The target is UPF0235 protein E6G90_06075 from an Alphaproteobacteria bacterium: MPDHPLTLTGDGLRVAVRLAPQAKFDRLLGTAVAADGGRALKVSVTAPARGGRANEALLQLLARAWHLPRRNLSIVAGAASRNKTVRVTGDPGQLIAKLSAEIASLPGL

The starting design is an 80-residue minibinder: SEEEEEEEDNGPELSKEDEQIFNFQVKNAEKYIGQLSRRSRKRLLRTMRRIRRKLRKRGDEEGAAKAEKVIELLEEKLAQ

Computed backbone of the complex, before any changes:
Amino acid sequence: MPDHPLTLTGDGLRVAVRLAPQAKFDRLLGTAVAADGGRALKVSVTAPARGGRANEALLQLLARAWHLPRRNLSIVAGAASRNKTVRVTGDPGQLIAKLSAEIASLPGL
Amino acid sequence: SEEEEEEEDNGPELSKEDEQIFNFQVKNAEKYIGQLSRRSRKRLLRTMRRIRRKLRKRGDEEGAAKAEKVIELLEEKLAQ
Repeated sequence: MPDHPLTLTGDGLRVAVRLAPQAKFDRLLGTAVAADGGRALKVSVTAPARGGRANEALLQLLARAWHLPRRNLSIVAGAASRNKTVRVTGDPGQLIAKLSAEIASLPGL
Repeated sequence: SEEEEEEEDNGPELSKEDEQIFNFQVKNAEKYIGQLSRRSRKRLLRTMRRIRRKLRKRGDEEGAAKAEKVIELLEEKLAQ
């Protein structure tokens, strides 16, 4: 299990995300190799890339998919980029197990 | 008296949360346990011991052996 989009932090996790705005569906798509060689979670949202709307749609989608409070999620890097880092606050040991399982259960393409 | 509350769940069924923790840690514990705080390691140890007990109770000796491996890693890290 070498490369994972999840990184432990002291207050939870960081998730590497590749966001596709203006897509046909709001959906978690699986993982892919990012440009830096690491793994990123691919996510599509229907919202446009302007005015932070795609970013908010991303965070709402993740909160809903993972059954986490919206306030525990924020973008900490890449707000103006397709390649983002999302912070998720909570117990790191429980979060990494939960989010790994949620990501692993995503249907492949 | 605190340990009383932690030992009440004796049924053989794993919750979905415990199943997720089991599957993740069996595959990944060596990589990630060292990155957890001492408090998080202690919580995980309690969870893994409960999981081992439940797996043994349902006759899943292979799963219980996998849980035991994670428990041993946690005990080693907590002793440091």

The site combines a target helix, from Pro92 to Ala101, with the adjoining loop residue Asp91 and the strand residue Leu8. The binder's first helix and the following loop cover the nonpolar surface, while its second helix meets Asp91. All structures and binding outcomes here are computed, and none comes from an experiment. Each mutant is compared with the parent, the best design up to that point.

## Mutant 1: Ser40Arg

Binder Ser40, in the second helix, hydrogen-bonds to target Asp91. With arginine there, the mutant scores below the parent and has no reliable docked position. Although arginine could pair with aspartate, it may be too long for this spot.

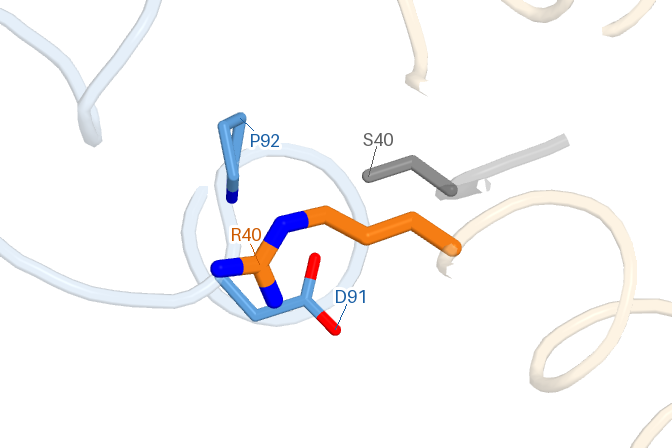
Ser40Arg beside target Asp91 and Pro92, with the old side chain gray, the new one orange and target residues blue. Dashes in these pictures mark polar contacts in a single prediction; the text follows the consensus of the predictions, so the two can differ.

## Mutant 2: Glu17Gln/Ser40Ile/Lys57Leu

Of these binder residues, only Ser40 steadily engages the target, at Asp91. The mutant is a far poorer predicted binder, and its placement is uncertain. Isoleucine cannot replace serine's side-chain hydrogen bond, though the other substitutions may share the blame.

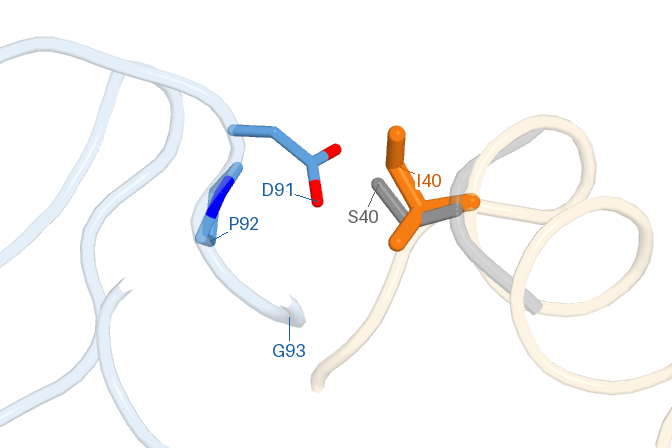
Ser40Ile overlaid on the parent's pose, near target Asp91, Pro92 and Gly93.

## Mutant 3: Phe24Trp

Phe24, in the binder's first helix, rests against target Ile96, Ala97 and Ser100. Enlarging it to tryptophan gives a poorer predicted binder with no well-defined complex. The double ring may fit this helix surface less neatly.

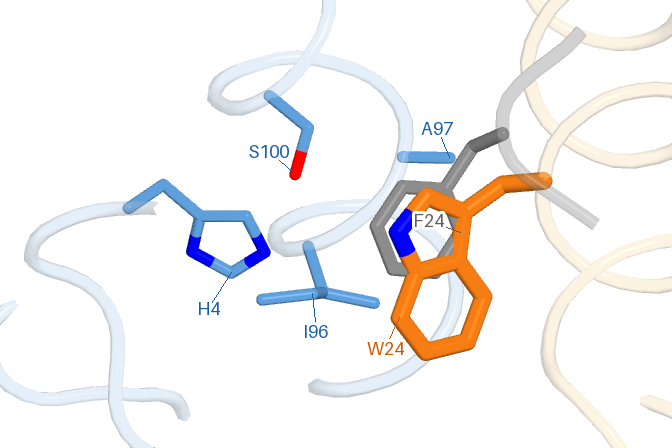
Phe24Trp with target His4, Ile96, Ala97 and Ser100.

## Mutant 4: Gln25Asp/Asn28Glu/Ser37Asn

Binder Gln25 and Asn28 lie in the first helix and Ser37 in the loop, all without lasting target contacts. The mutant scores far below the parent and does not dock convincingly. The contacts do not explain this, although two new acids near a nonpolar interface could be costly.

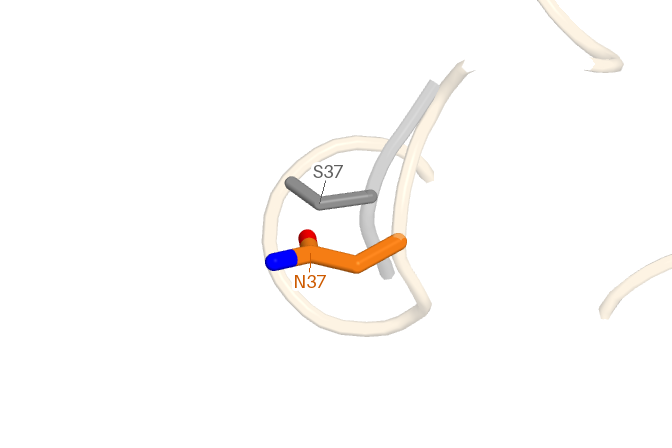
Ser37Asn overlaid on the parent's pose, with no target residue near enough to draw.

## Mutant 5: Phe24Ile/Asn28Met

This pair replaces the binder ring lying on target Ile96, Ala97 and Ser100, along with the unengaged Asn28. Predicted binding is poorer, and the pose is unresolved. Branched isoleucine may cover less of the helix than a flat ring, but methionine's effect cannot be separated.

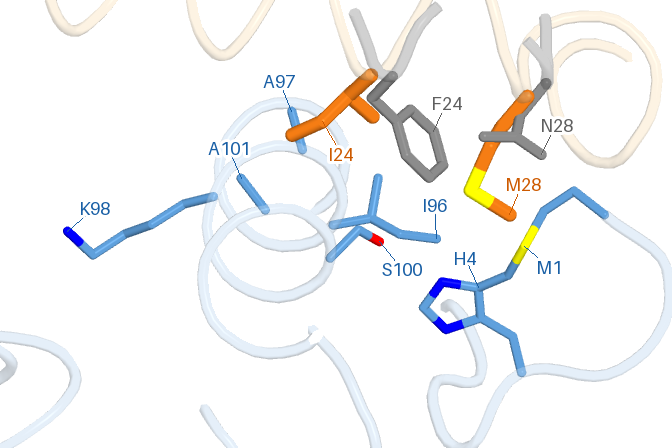
Phe24Ile/Asn28Met overlaid on the parent's pose, with target residues including His4, Ile96, Ala97 and Ser100.

## Mutant 6: Gln20Met

Gln20, in the binder's first helix, leans on target Ala101. Methionine puts the design far below the parent, with no dependable pose. The side chains are similar in length, and the modelled contact offers no clear reason for so large a loss.

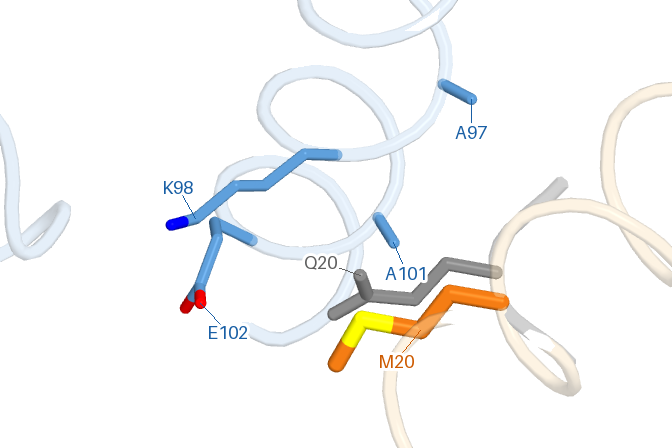
Gln20Met with target Ala97, Lys98, Ala101 and Glu102.

## Mutant 7: Phe24Asn/Gln35Lys/Arg43Leu

Binder Phe24 covers the target helix, Gln35 touches target Leu8, and Arg43 forms a salt bridge with target Asp91. Replacing all three yields a poorer predicted binder that cannot be placed reliably. Losing both the ring and the charge pair is a plausible cause.

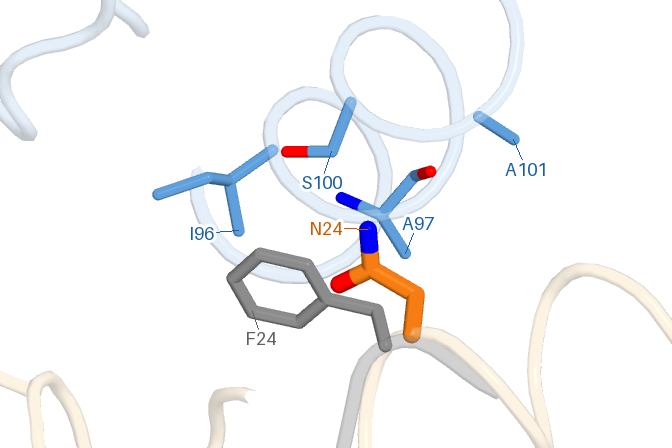
Phe24Asn overlaid on the parent's pose, near target Ile96, Ala97, Ser100 and Ala101.

## Mutant 8: Glu68Gln

Glu68 sits in the binder's third helix and has no regular target partner. The mutant scores above the parent and takes its place. Gln68 is equally unengaged, but binder Arg43 now packs against its salt-bridge partner, target Asp91. Removing a negative charge may help indirectly.

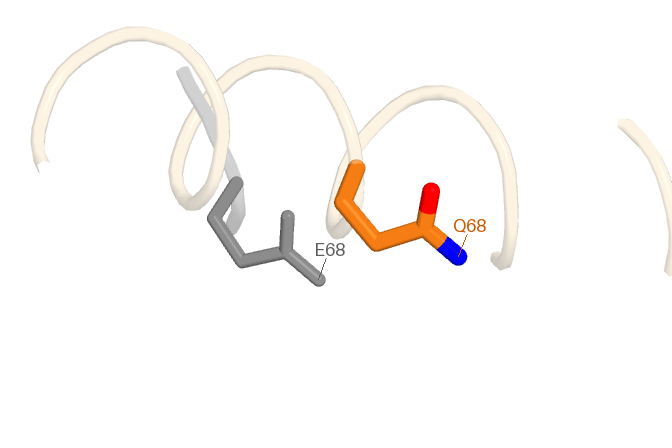
Glu68Gln, with no target residue close enough to show.

## Mutant 9: Lys27Phe/Leu36Val/Ser40Lys

Binder Leu36 nestles against target Leu8, Pro92 and Gly93. Binder Ser40 now only grazes target Asp91 and Pro92, and binder Lys27 has no steady contact. The result is a far poorer predicted binder of uncertain placement. Valine may be too short and lysine, like arginine earlier, too long, but neither is tested alone.

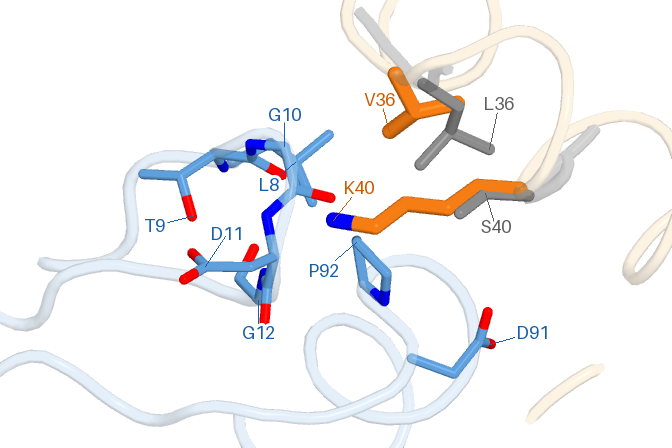
Leu36Val/Ser40Lys overlaid on the parent's pose, with target residues including Leu8, Gly10, Asp91 and Pro92.

## Mutant 10: Gln20Phe/Lys27Glu/Lys31Asn

In the binder's first helix, Gln20 meets target Ala101, Lys31 brushes target Asp3, and Lys27 lacks a partner. This mutant falls far below the parent, without a trustworthy pose. Either the ring's bulk or the shift toward negative charge could contribute.

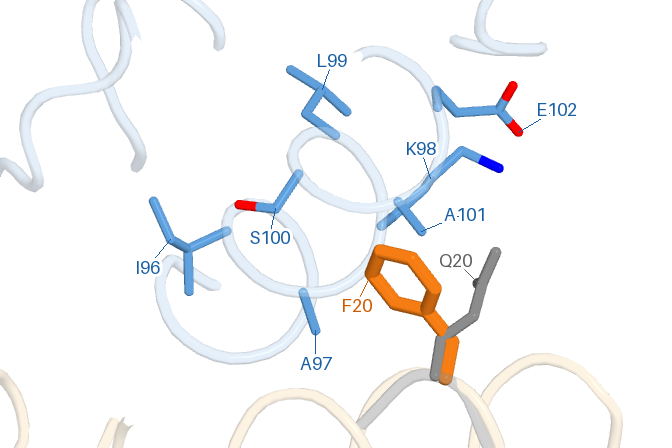
Gln20Phe overlaid on the parent's pose, beside target Ile96 through Glu102.

## Mutant 11: Gln20Ile

Binder Gln20, against target Ala101, is again the only residue changed. Isoleucine makes a far poorer predicted binder, and no clear complex emerges. Branching next to the backbone may suit this helix badly, though that would not explain the loss with methionine.

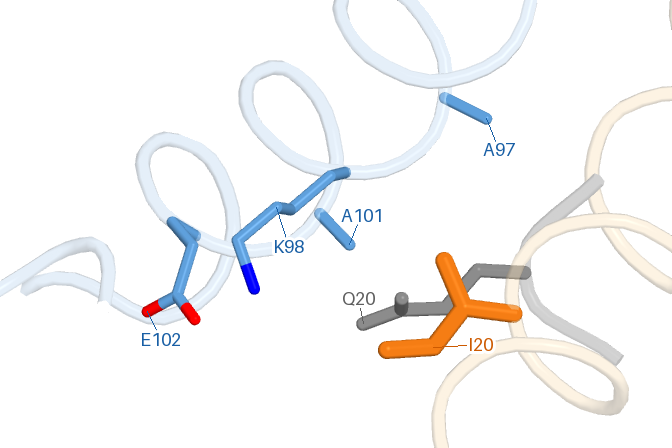
Gln20Ile with target Ala97, Lys98, Ala101 and Glu102.

## Mutant 12: Gln20Leu/Gln25Trp

Two binder glutamines change: Gln20, on target Ala101, and the unengaged Gln25. The mutant scores far above the parent, and both substitutions are kept.

Trp25 lies against target Gly93 and Ile96 and hydrogen-bonds to the Gly93 backbone. Leu20 only skims target Ala97, Lys98 and Ala101, while binder Ile21 loses its packing against Ala97. Glycine leaves its backbone accessible, which probably suits a broad ring carrying an NH donor. The contacts point to tryptophan, but no mutant isolates it.

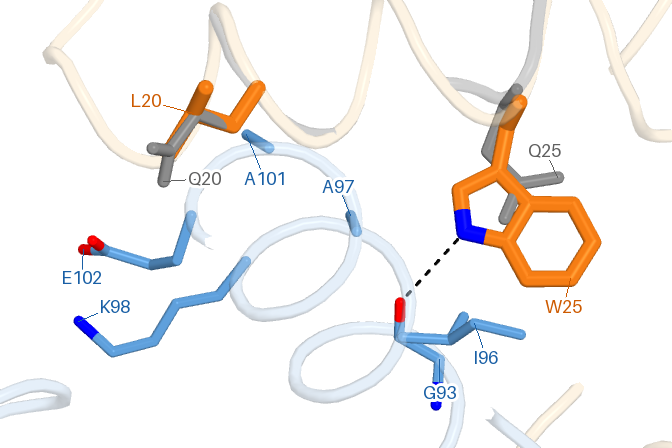
Gln20Leu/Gln25Trp with target residues including Gly93, Ile96, Ala97 and Ala101.

## Mutant 13: Ile21Thr/Lys31Ile/Ser40Asn

These binder residues all make faint contacts: Ile21 with target Gln94 and Ala97, Lys31 with target Met1, and Ser40 with target Asp91 and Pro92. The mutant is a better predicted binder and becomes the parent.

Asn40 hydrogen-bonds to the backbone of target Gly10 and sits against Pro92. Thr21 stays marginal, and Ile31 has no lasting contact. A compact amide may have just the reach needed, although the gain belongs to the three substitutions together.

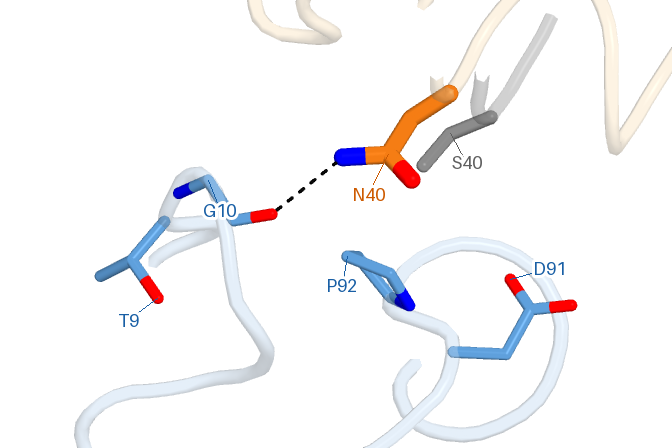
Ser40Asn with target Thr9, Gly10, Asp91 and Pro92.

## Mutant 14: Glu17Lys/Leu20Ile/Leu36Glu

Binder Glu17 and Leu20 lightly touch the target helix, while Leu36 presses on target Leu8. The combination scores far below the parent and leaves the docking unclear. An acid beside Leu8 is probably unfavorable, and isoleucine at binder position 20 has already fared badly alone.

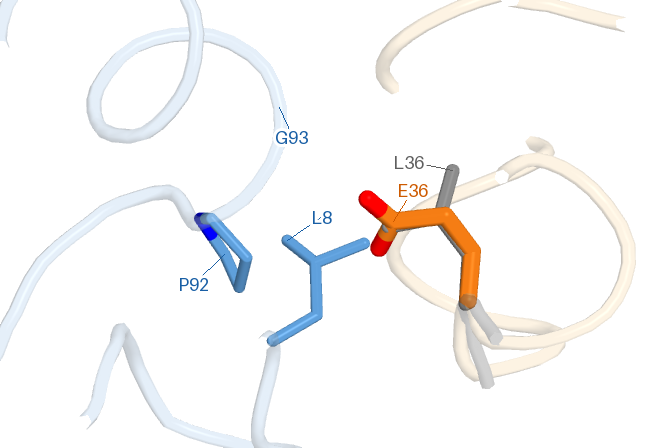
Leu36Glu overlaid on the parent's pose, near target Leu8, Pro92 and Gly93.

## Mutant 15: Gln35Arg

Gln35 ends the binder's first helix and rests on target Leu8. Arginine scores about level with the parent and is not kept. It makes the same contact, suggesting that the side chain's hydrocarbon stem matters more than its tip.

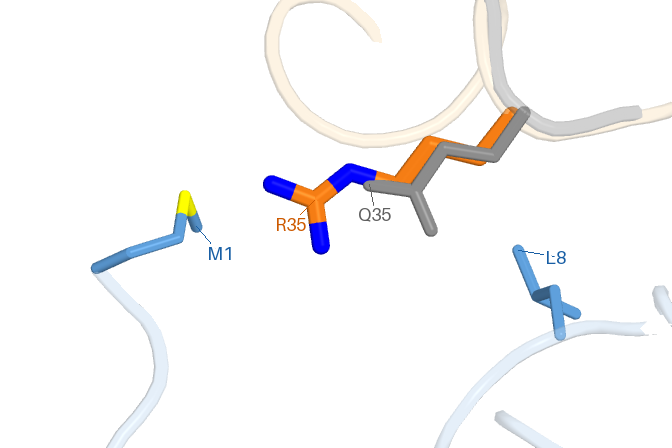
Gln35Arg with target Met1 and Leu8.

## Mutant 16: Trp25Tyr

Binder Trp25 covers target Gly93 and Ile96 and bonds to the Gly93 backbone. The tyrosine version is a poorer predicted binder. It keeps both interactions with Gly93, but neither it nor binder Tyr32 now packs against Ile96. Binder Leu36 gains contact with target Pro92 and Gly93, and binder Thr47 hydrogen-bonds to target Gln94. These gains apparently do not repay the reduced coverage of Ile96.

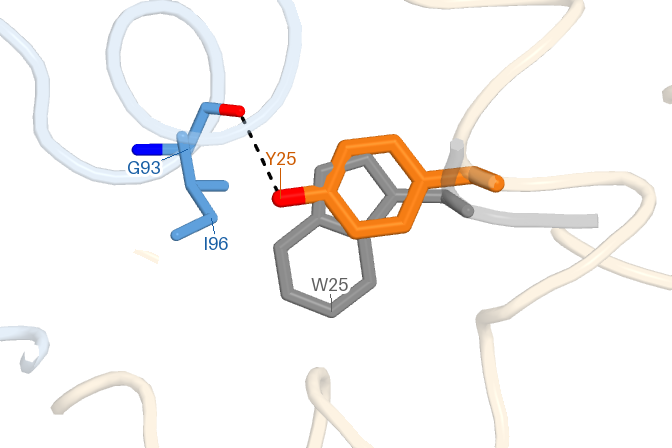
Trp25Tyr with target Gly93 and Ile96.

## Mutant 17: Leu20Ala/Thr21Phe

Binder Leu20 and Thr21 both graze the target helix around Ala97. Predicted binding is essentially unchanged, so the parent stays. Phe21 settles on target Gly93, Gln94 and Ala97, Ala20 remains peripheral, and binder Thr47 gains a hydrogen bond to Gln94. The substitutions may offset each other, or both may matter little.

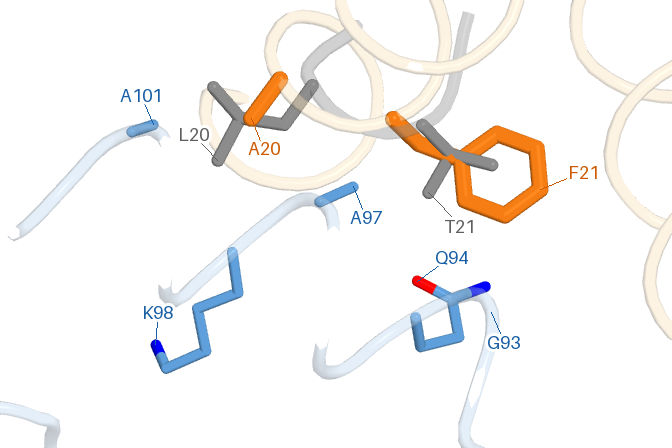
Leu20Ala/Thr21Phe with target Gly93, Gln94, Ala97, Lys98 and Ala101.

## Mutant 18: Arg43Trp

Arg43, in the binder's second helix, lies against target Asp91 and forms a salt bridge with it. Tryptophan scores far below the parent, with no credible docked arrangement. The likely reason is that a bulky neutral ring cannot replace the charge pair.

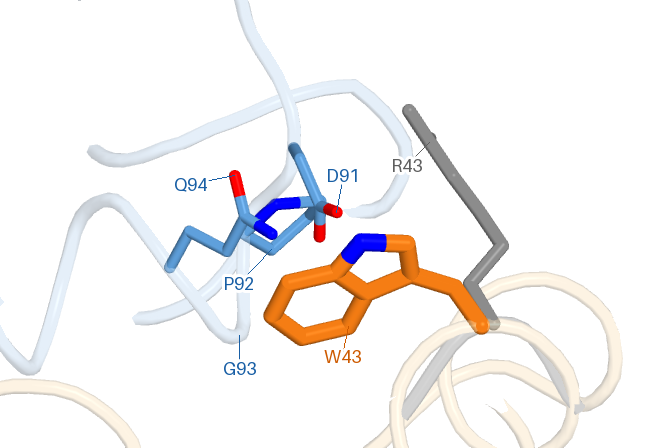
Arg43Trp overlaid on the parent's pose, beside target Asp91 through Gln94.

## The final design and what the target wants

The best design is mutant 13, a far better predicted binder than the start, with a confidently modelled interface. It carries Gln20Leu/Ile21Thr/Gln25Trp/Lys31Ile/Ser40Asn/Glu68Gln: SEEEEEEEDNGPELSKEDELTFNFWVKNAEIYIGQLSRRNRKRLLRTMRRIRRKLRKRGDEEGAAKAQKVIELLEEKLAQ

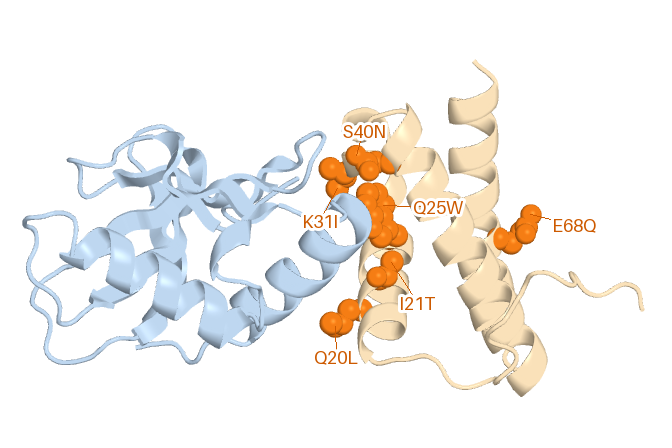
The final complex, with the target pale blue, the binder pale orange and side chains that differ from the start as orange spheres.

The predictions favor an aromatic cluster around target Ile96. Binder Phe24 covers Ile96, Ala97 and Ser100, and every mutant replacing it scores lower. Binder Trp25 reaches both Ile96 and the Gly93 backbone, and is preferred to tyrosine. Binder Tyr32, never varied, spans target His4, Leu8 and Ile96 and hydrogen-bonds to His4. Beside this cluster, target Leu8 is covered by binder Leu36 and by either glutamine or arginine at position 35.

At the polar edge, the predictions favor binder Arg43 opposite target Asp91, and a short polar residue at position 40, where asparagine reaches the target Gly10 backbone. They argue against losing Arg43, against long basic or nonpolar side chains at 40, and against shortening or charging Leu36, though much of that evidence comes from combined substitutions. Binder position 20 needs care despite its light contacts: methionine and isoleucine each score far below glutamine, while leucine and alanine are accepted in designs that also carry Trp25.